# Side-chain substitutions in a minibinder against a YkgJ family protein

## The starting design

The starting design is an 85-residue minibinder directed at a YkgJ family cysteine cluster protein from an Omnitrophica bacterium. All structures here are models, and every effect on binding is a prediction drawn from them.

Target sequence: MTEHIKQFVPSRVCLQCDGCCRFKSADSPWRPKLGPEESAGLAHKITGQDWLDDDGHVRALRSCGENLCRFFNPGDHTCQIYDNRPFECALYPFVLSRSPEGVDVYVHLSCPYVQDTQGSAVLEEYIGYLKGYFQTTAVLDFLGRNAALVHDYSTFFSELQHLFTIKGLRL

Starting binder sequence: MPLLRLRRSGEAEEAERWIRERYGISAREFERRLGVSIEIVRAALSMSEEDANEYLQSIPSLSDSGYQELSRLGREALRAIRRRR

Predicted complex (target, then binder):
Amino acid sequence: MTEHIKQFVPSRVCLQCDGCCRFKSADSPWRPKLGPEESAGLAHKITGQDWLDDDGHVRALRSCGENLCRFFNPGDHTCQIYDNRPFECALYPFVLSRSPEGVDVYVHLSCPYVQDTQGSAVLEEYIGYLKGYFQTTAVLDFLGRNAALVHDYSTFFSELQHLFTIKGLRL
Amino acid sequence: MPLLRLRRSGEAEEAERWIRERYGISAREFERRLGVSIEIVRAALSMSEEDANEYLQSIPSLSDSGYQELSRLGREALRAIRRRR
């Protein structure tokens, strides 16, 4: 799959949070989406079928009054695919959205780690890292082949903060 | 309806106080941010976890991400309160 992205939220914090794995509805827009290369790469590791919907989002399963990511185990707070997480899960709380100028990078303000690190050097240094990451030829090629991973989040802009625009990406 | 409130009212009030102390926000700020009144949060905290989740899912004004945030905060608050006991 893609070159490893440096994860912003430390794994210990991410696995304790588990908020991104529980949804208000089975069709929540915040369910992770996989590109074709990602789904093919995981298929040899995952038993069973029908874990993606028609749009490539991971299905949410109804369990004990909740809508849970297919790969999330609420009993022990584990993710079945954590070591091979989809690009969107590894990039979160940062998200990609289409714009007239190309592809914009936003941060999702609902993430508690973002809330805890706003205005800090930790966040600013990571944003600098992301600017370099999204100028990497391999990463731009990956996004070009997986354009469906770039959404239109315009209806969610009240929950998002714009960071920068990725240049040289034609979608 | 009144029996559900009596069964968990002390926990709900303590959990609400814990959220305010832990996250440093006023009840008004909390309500504005999540798009729900604090009374809805108190009601949810007076229910079983399963019933609370279903209740919150039914609230049209609560966004998908707002649900995720509120559900997480509620779980953390209740765990913290029960550890003290």

The binder meets the target through helix 4, helix 5 and the loop between them. Helix 4 lies against target R62 and C64 to E66, while the loop backbone hydrogen-bonds to target K24. Helix 5 runs along the target's C17 to P29 stretch and also reaches P112, Q115 and E159.

Each trial applies substitutions to the working design, the best so far, and is judged against it.

## Trial 1: Q68→Y

With Q68→Y, the binder is predicted to bind far more weakly than the working design. In helix 5, Q68 hydrogen-bonds to the backbone of target G19 and R22. Tyrosine rests against target D18 and G19 but makes neither bond, and a new contact between binder D64 and target W30 does not compensate. The site appears to suit a flexible amide better than a bulky ring. The substitution is dropped.

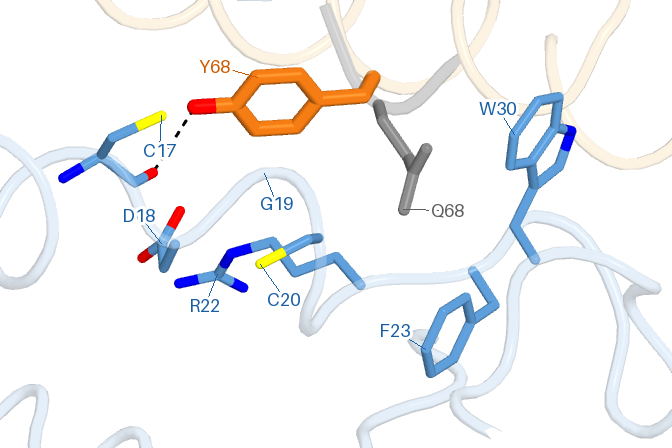
Q68→Y near target D18, G19 and R22, with the old side chain gray, the new one orange and target residues blue. In every panel, a dashed line is a polar contact in that particular model; some don't hold up in repeat predictions, and the text doesn't count them.

## Trial 2: E54→N, L56→F and S65→D

For E54→N, L56→F and S65→D together, the predicted result is a large loss of binding. In helix 4, E54 forms a salt bridge with target R62, and L56 only grazes target K24. In helix 5, S65 hydrogen-bonds to target E159. The variant cannot be placed reliably, so its contacts are unknown. Asparagine removes the bridging charge and aspartate would put an acid beside E159, but neither effect is isolated. None is kept.

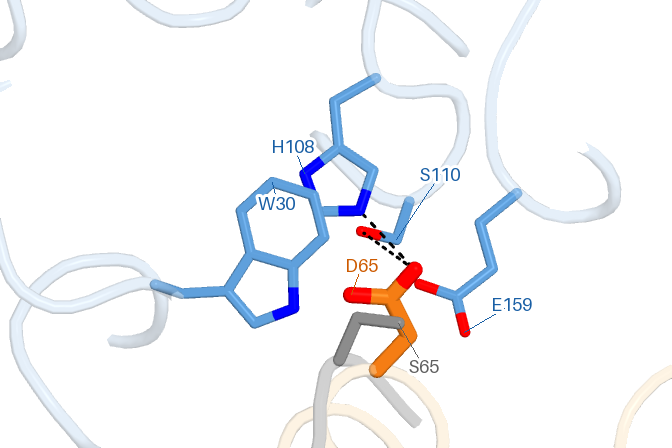
S65→D with target W30, H108, S110 and E159.

## Trial 3: E54→A, Q68→D and S71→N

The variant carrying E54→A, Q68→D and S71→N is expected to lose much of its affinity. No dependable binding mode emerges. Alanine cannot pair with target R62, and aspartate lacks the reach and hydrogen-bond donor that Q68 offers the target backbone. S71, in helix 5, has only marginal contact with target E66 to lose. The first two substitutions are thus the likelier causes, and all three are discarded.

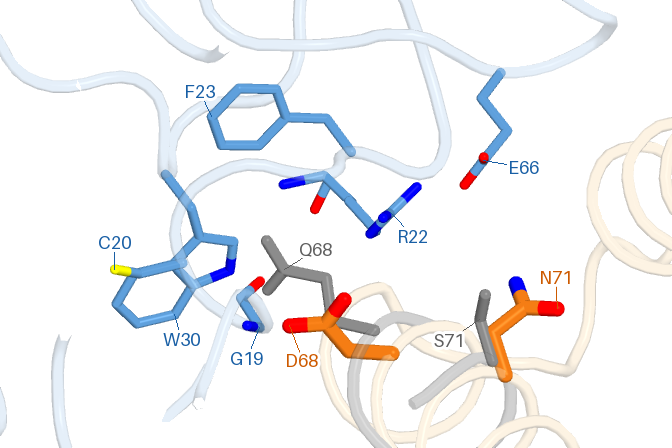
Q68→D and S71→N with target G19, R22, F23 and E66.

## Trial 4: D64→E, R72→A and R75→V

The predicted effect of D64→E, R72→A and R75→V, all in helix 5, is improved binding. D64 contacts target S28 and P29. The longer glutamate keeps these, packs against target K24 and hydrogen-bonds to the side chain and backbone of S25, though it approaches the like-charged D27. A72 retains the arginine's contact with target P112 but not C17. V75 gives up salt bridges to target D18 and E66, but also removes a positive charge from beside target R22.

Elsewhere, the backbone of binder M1 bonds to target E66, binder R22 bonds to the backbone of target P112, and binder R5 nears the like-charged target R22. Longer reach at 64 and relief of repulsion at 75 may both help, but credit cannot be divided. All three enter the working design.

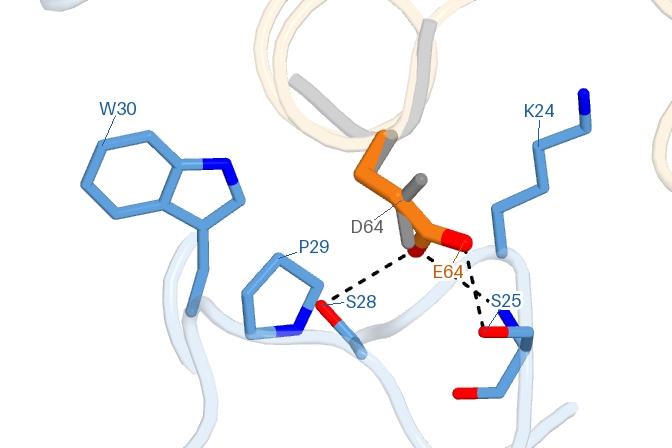
D64→E with target K24, S25, S28, P29 and W30.

## Trial 5: E49→L, I59→V and E69→Q

Combining E49→L, I59→V and E69→Q gives a binder modelled as much weaker than the working design. E49, in helix 4, has no lasting target contact at this stage. The loop residue I59 bonds to target K24 through its backbone, and E69 in helix 5 packs against target S110 and hydrogen-bonds to Q115. The variant's position on the target is uncertain, so contacts cannot identify the cause. The set is dropped.

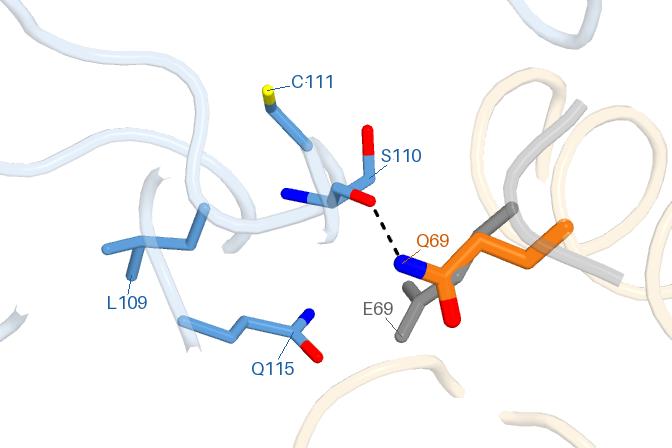
E69→Q with target L109, S110, C111 and Q115.

## Trial 6: I59→V and E69→Q

With only I59→V and E69→Q, the computed result is again a large loss, so the leucine at 49 is not needed for one. V59 keeps the backbone bond to target K24, but Q69 only brushes target Q115, and binder R22 loses its hydrogen bonds to target P112 and Q115. The smaller valine may alter how the loop supports helix 5, although the two substitutions are not separated here. Neither is kept.

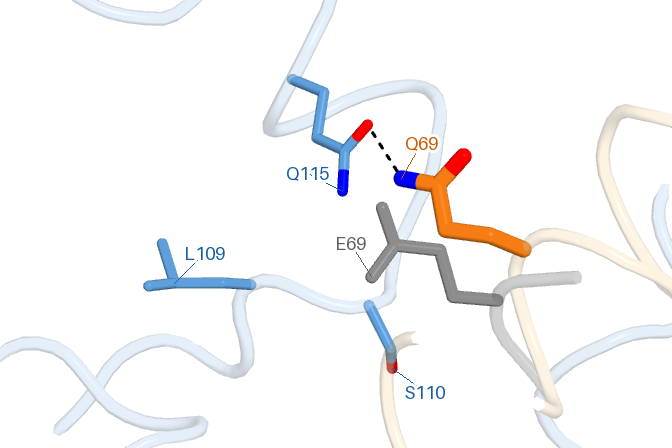
E69→Q with target L109, S110 and Q115.

## Trial 7: E50→N, E64→R and R79→V

The E50→N, E64→R and R79→V variant is predicted to lose affinity sharply. In the working design, E50 in helix 4 lies against target C64, E64 hydrogen-bonds to target S25 and S28, and R79 in helix 5 bonds to target Q16. The model finds no convincing placement for the variant. Valine cannot replace the bond to Q16, and arginine at 64 reverses a charge beside target K24, so several causes are possible. The working design stands.

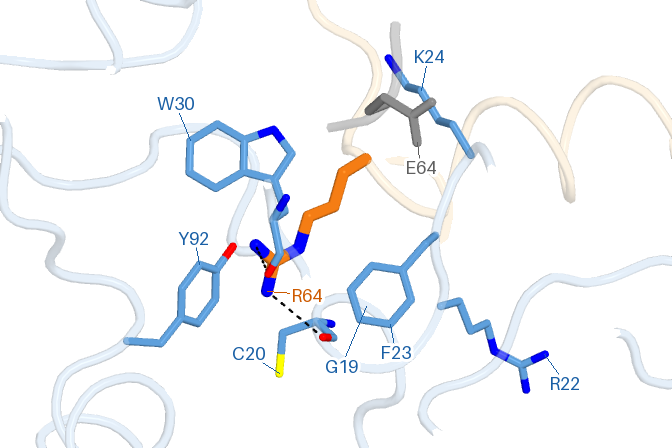
E64→R with target R22, F23, K24 and W30.

## Trial 8: E31→Y and E69→Q

Pairing E31→Y with E69→Q improves predicted binding. Position 31, in helix 2, makes no stable target contact with either side chain. Q69 preserves the glutamate's packing on target S110 and its hydrogen bond to Q115, so these need no negative charge. Binder R22 loses its bonds to target P112 and Q115, and A72 leaves P112. The contacts do not explain the gain.

Both substitutions are carried forward. Since Q69 is tolerated here, suspicion for trials 5 and 6 shifts toward I59→V, although Y31 could instead be offsetting a cost of Q69.

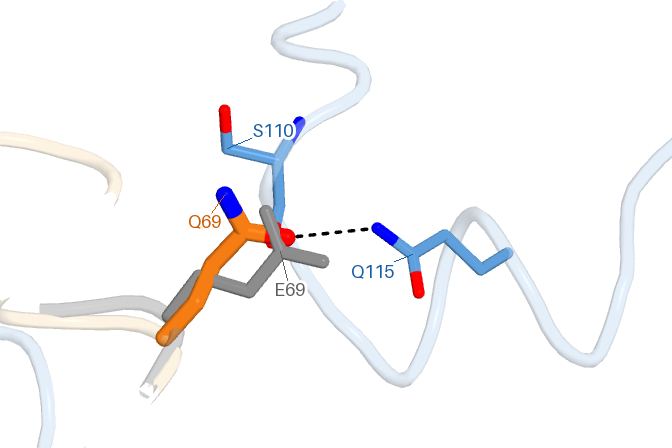
E69→Q with target S110 and Q115.

## Trial 9: E54→D

With E54→D, the binder is predicted to bind about as strongly as the working design. The shorter acid keeps the salt bridge to target R62. Binder E50 and N53 lose their packing on target C64 and E66, and binder E64 nears target D27, with little net effect. Charge seems to matter more than length at 54, which fits the losses in trials 2 and 3 without proving their cause. E54 stays.

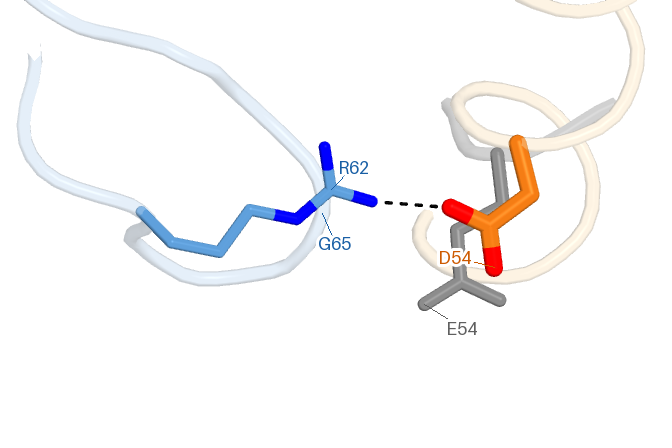
E54→D with target R62 and G65.

## Trial 10: L62→K

For L62→K, the prediction is a large loss of binding. Binder L62 sits in the loop and hydrogen-bonds to target K24 through its backbone. Lysine could in principle make the same bond, yet the variant has no well-defined bound position. Leucine may hold the loop in shape, or the added charge may repel target K24. L62 is retained.

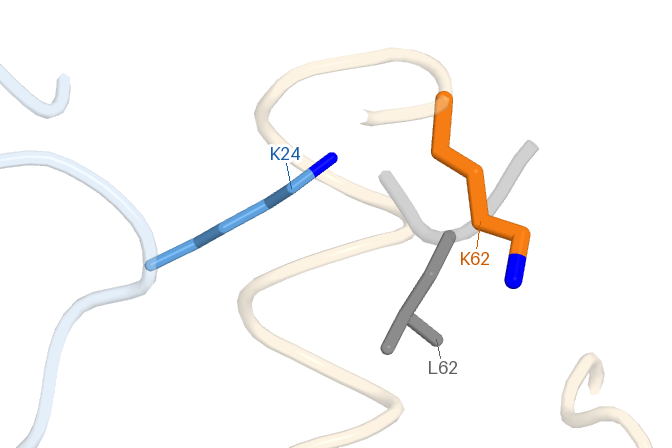
L62→K beside target K24, with the variant overlaid on the earlier design's pose.

## Trial 11: Q57→D

The Q57→D variant is expected to bind far less tightly. From helix 4, Q57 packs against target K24 and hydrogen-bonds to target R62 and the G65 backbone, linking separate stretches of the target. The variant yields no trustworthy complex. Aspartate might attract the nearby basic residues, but it is shorter and cannot donate a hydrogen bond, so it probably fails to span the site. Q57 is retained.

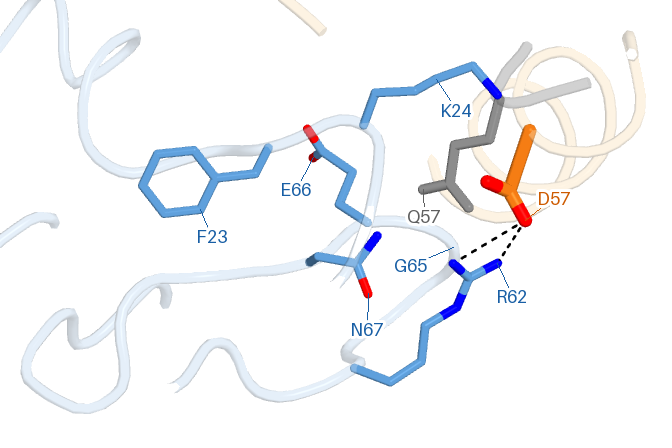
Q57→D with target K24, R62, G65 and E66.

## Trial 12: E64→R

On its own, E64→R greatly reduces predicted binding. E64 fits against target K24, S28 and P29, hydrogen-bonding to the K24 and S25 backbone and to the S25 and S28 side chains. With arginine, no reliable pose is found. A large, positive donor is probably a poor match for a site that accommodates a carboxylate. This substitution could by itself account for trial 7, and it is dropped.

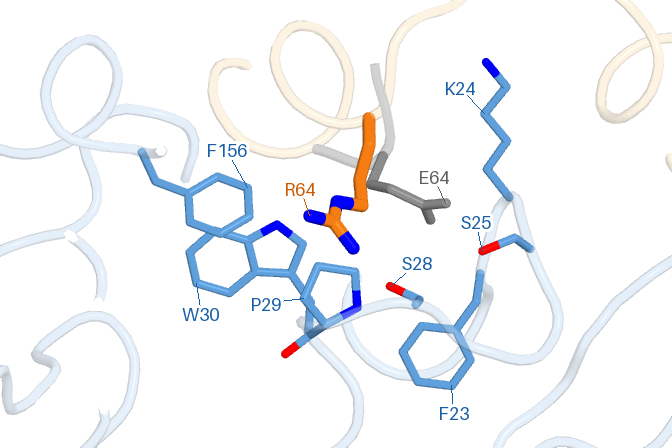
E64→R with target K24, S25, S28 and P29, the variant overlaid on the earlier design's pose.

## Trial 13: Y23→K

With Y23→K, the binder is computed to bind more strongly than the working design. In helix 1, Y23 has no persistent target contact, and the lysine only just reaches target Q115. Binder S65 gains a hydrogen bond to target S110. The benefit may be indirect, through a small adjustment in how helix 5 sits, since the lysine's own contact explains little. K23 joins the working design.

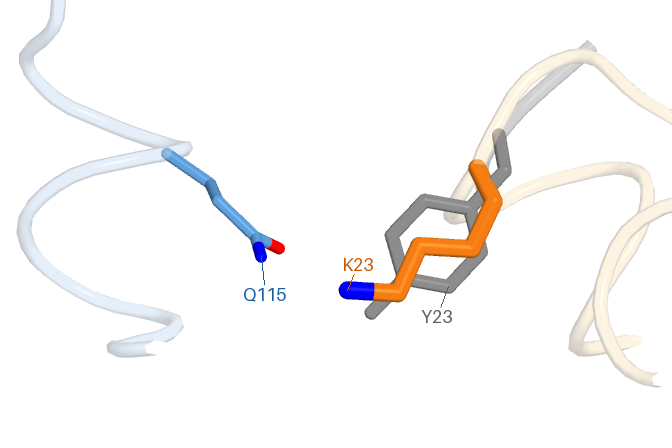
Y23→K with target Q115.

## Trial 14: L62→R and Y67→R

For L62→R with Y67→R, the modelled result is a large drop in affinity. The loop backbone at L62 bonds to target K24, and Y67 in helix 5 packs against target F23 and K24. The variant cannot be positioned with confidence. Both arginines add positive charge near K24, and an aromatic contact is removed. Trial 10 suggests that the change at 62 could suffice, so the cost at 67 remains unknown. Neither is kept.

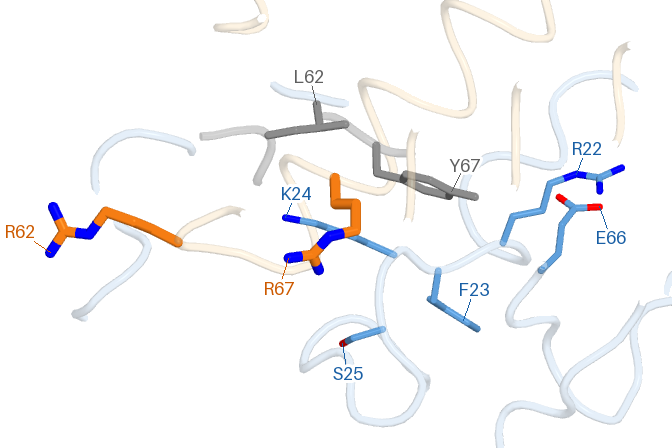
L62→R and Y67→R with target R22, F23 and K24, the variant overlaid on the earlier design's pose.

## Trial 15: S65→M

The S65→M variant is predicted to lose a great deal of affinity. S65 now hydrogen-bonds to target S110 and E159. Methionine lacks the hydroxyl and needs more room, and the variant settles into no clear pose. The position appears to call for a small hydrogen-bond donor, consistent with the aspartate variant in trial 2. S65 is retained.

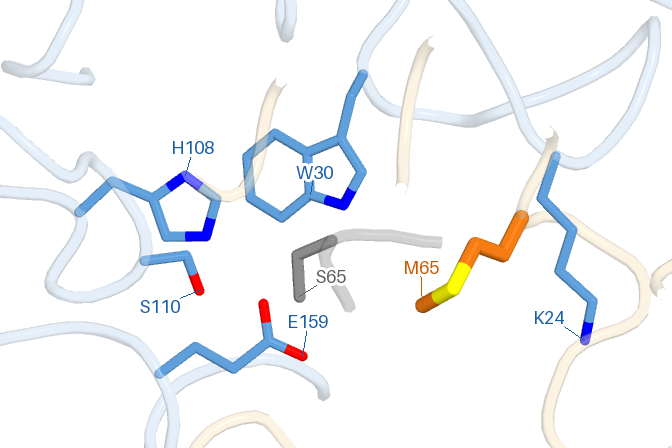
S65→M with target W30, H108, S110 and E159, the variant overlaid on the earlier design's pose.

## The final design

The best design comes from trial 13 and carries Y23→K, E31→Y, D64→E, Q69 in place of E69, R72→A and R75→V. It is predicted to bind far better than the starting design, with a confidently modelled interface.

Final binder sequence: MPLLRLRRSGEAEEAERWIRERKGISAREFYRRLGVSIEIVRAALSMSEEDANEYLQSIPSLSESGYQQLSALGVEALRAIRRRR

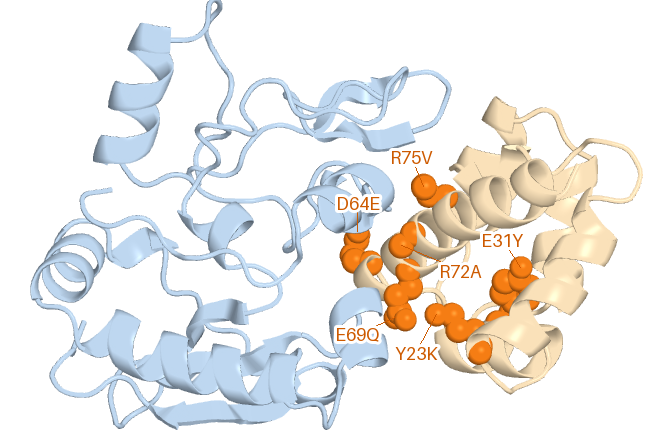
The final complex, with the target pale blue, the binder pale orange and side chains that differ from the start as orange spheres.

## What this target wants from a binder

The predictions favor a largely polar interface built around target G19 to P29. Single substitutions give the clearest support for glutamine at binder positions 57 and 68, where the amides reach the target backbone, glutamate at 64 against target K24, S25 and S28, and serine at 65 between target S110 and E159. They also favor leucine at 62, in the loop that bonds to target K24, and accept either acid at 54 opposite target R62.

Lysine at 23 helps in the model, perhaps indirectly. Tyrosine at 31, glutamine at 69, alanine at 72 and valine at 75 are supported only in combination, and the case for keeping I59 and Y67 likewise rests on grouped changes.

The predictions disfavor positive side chains at 62 and 64, a short acid at 57, and bulky replacements at 65 and 68 that remove their hydrogen bonds.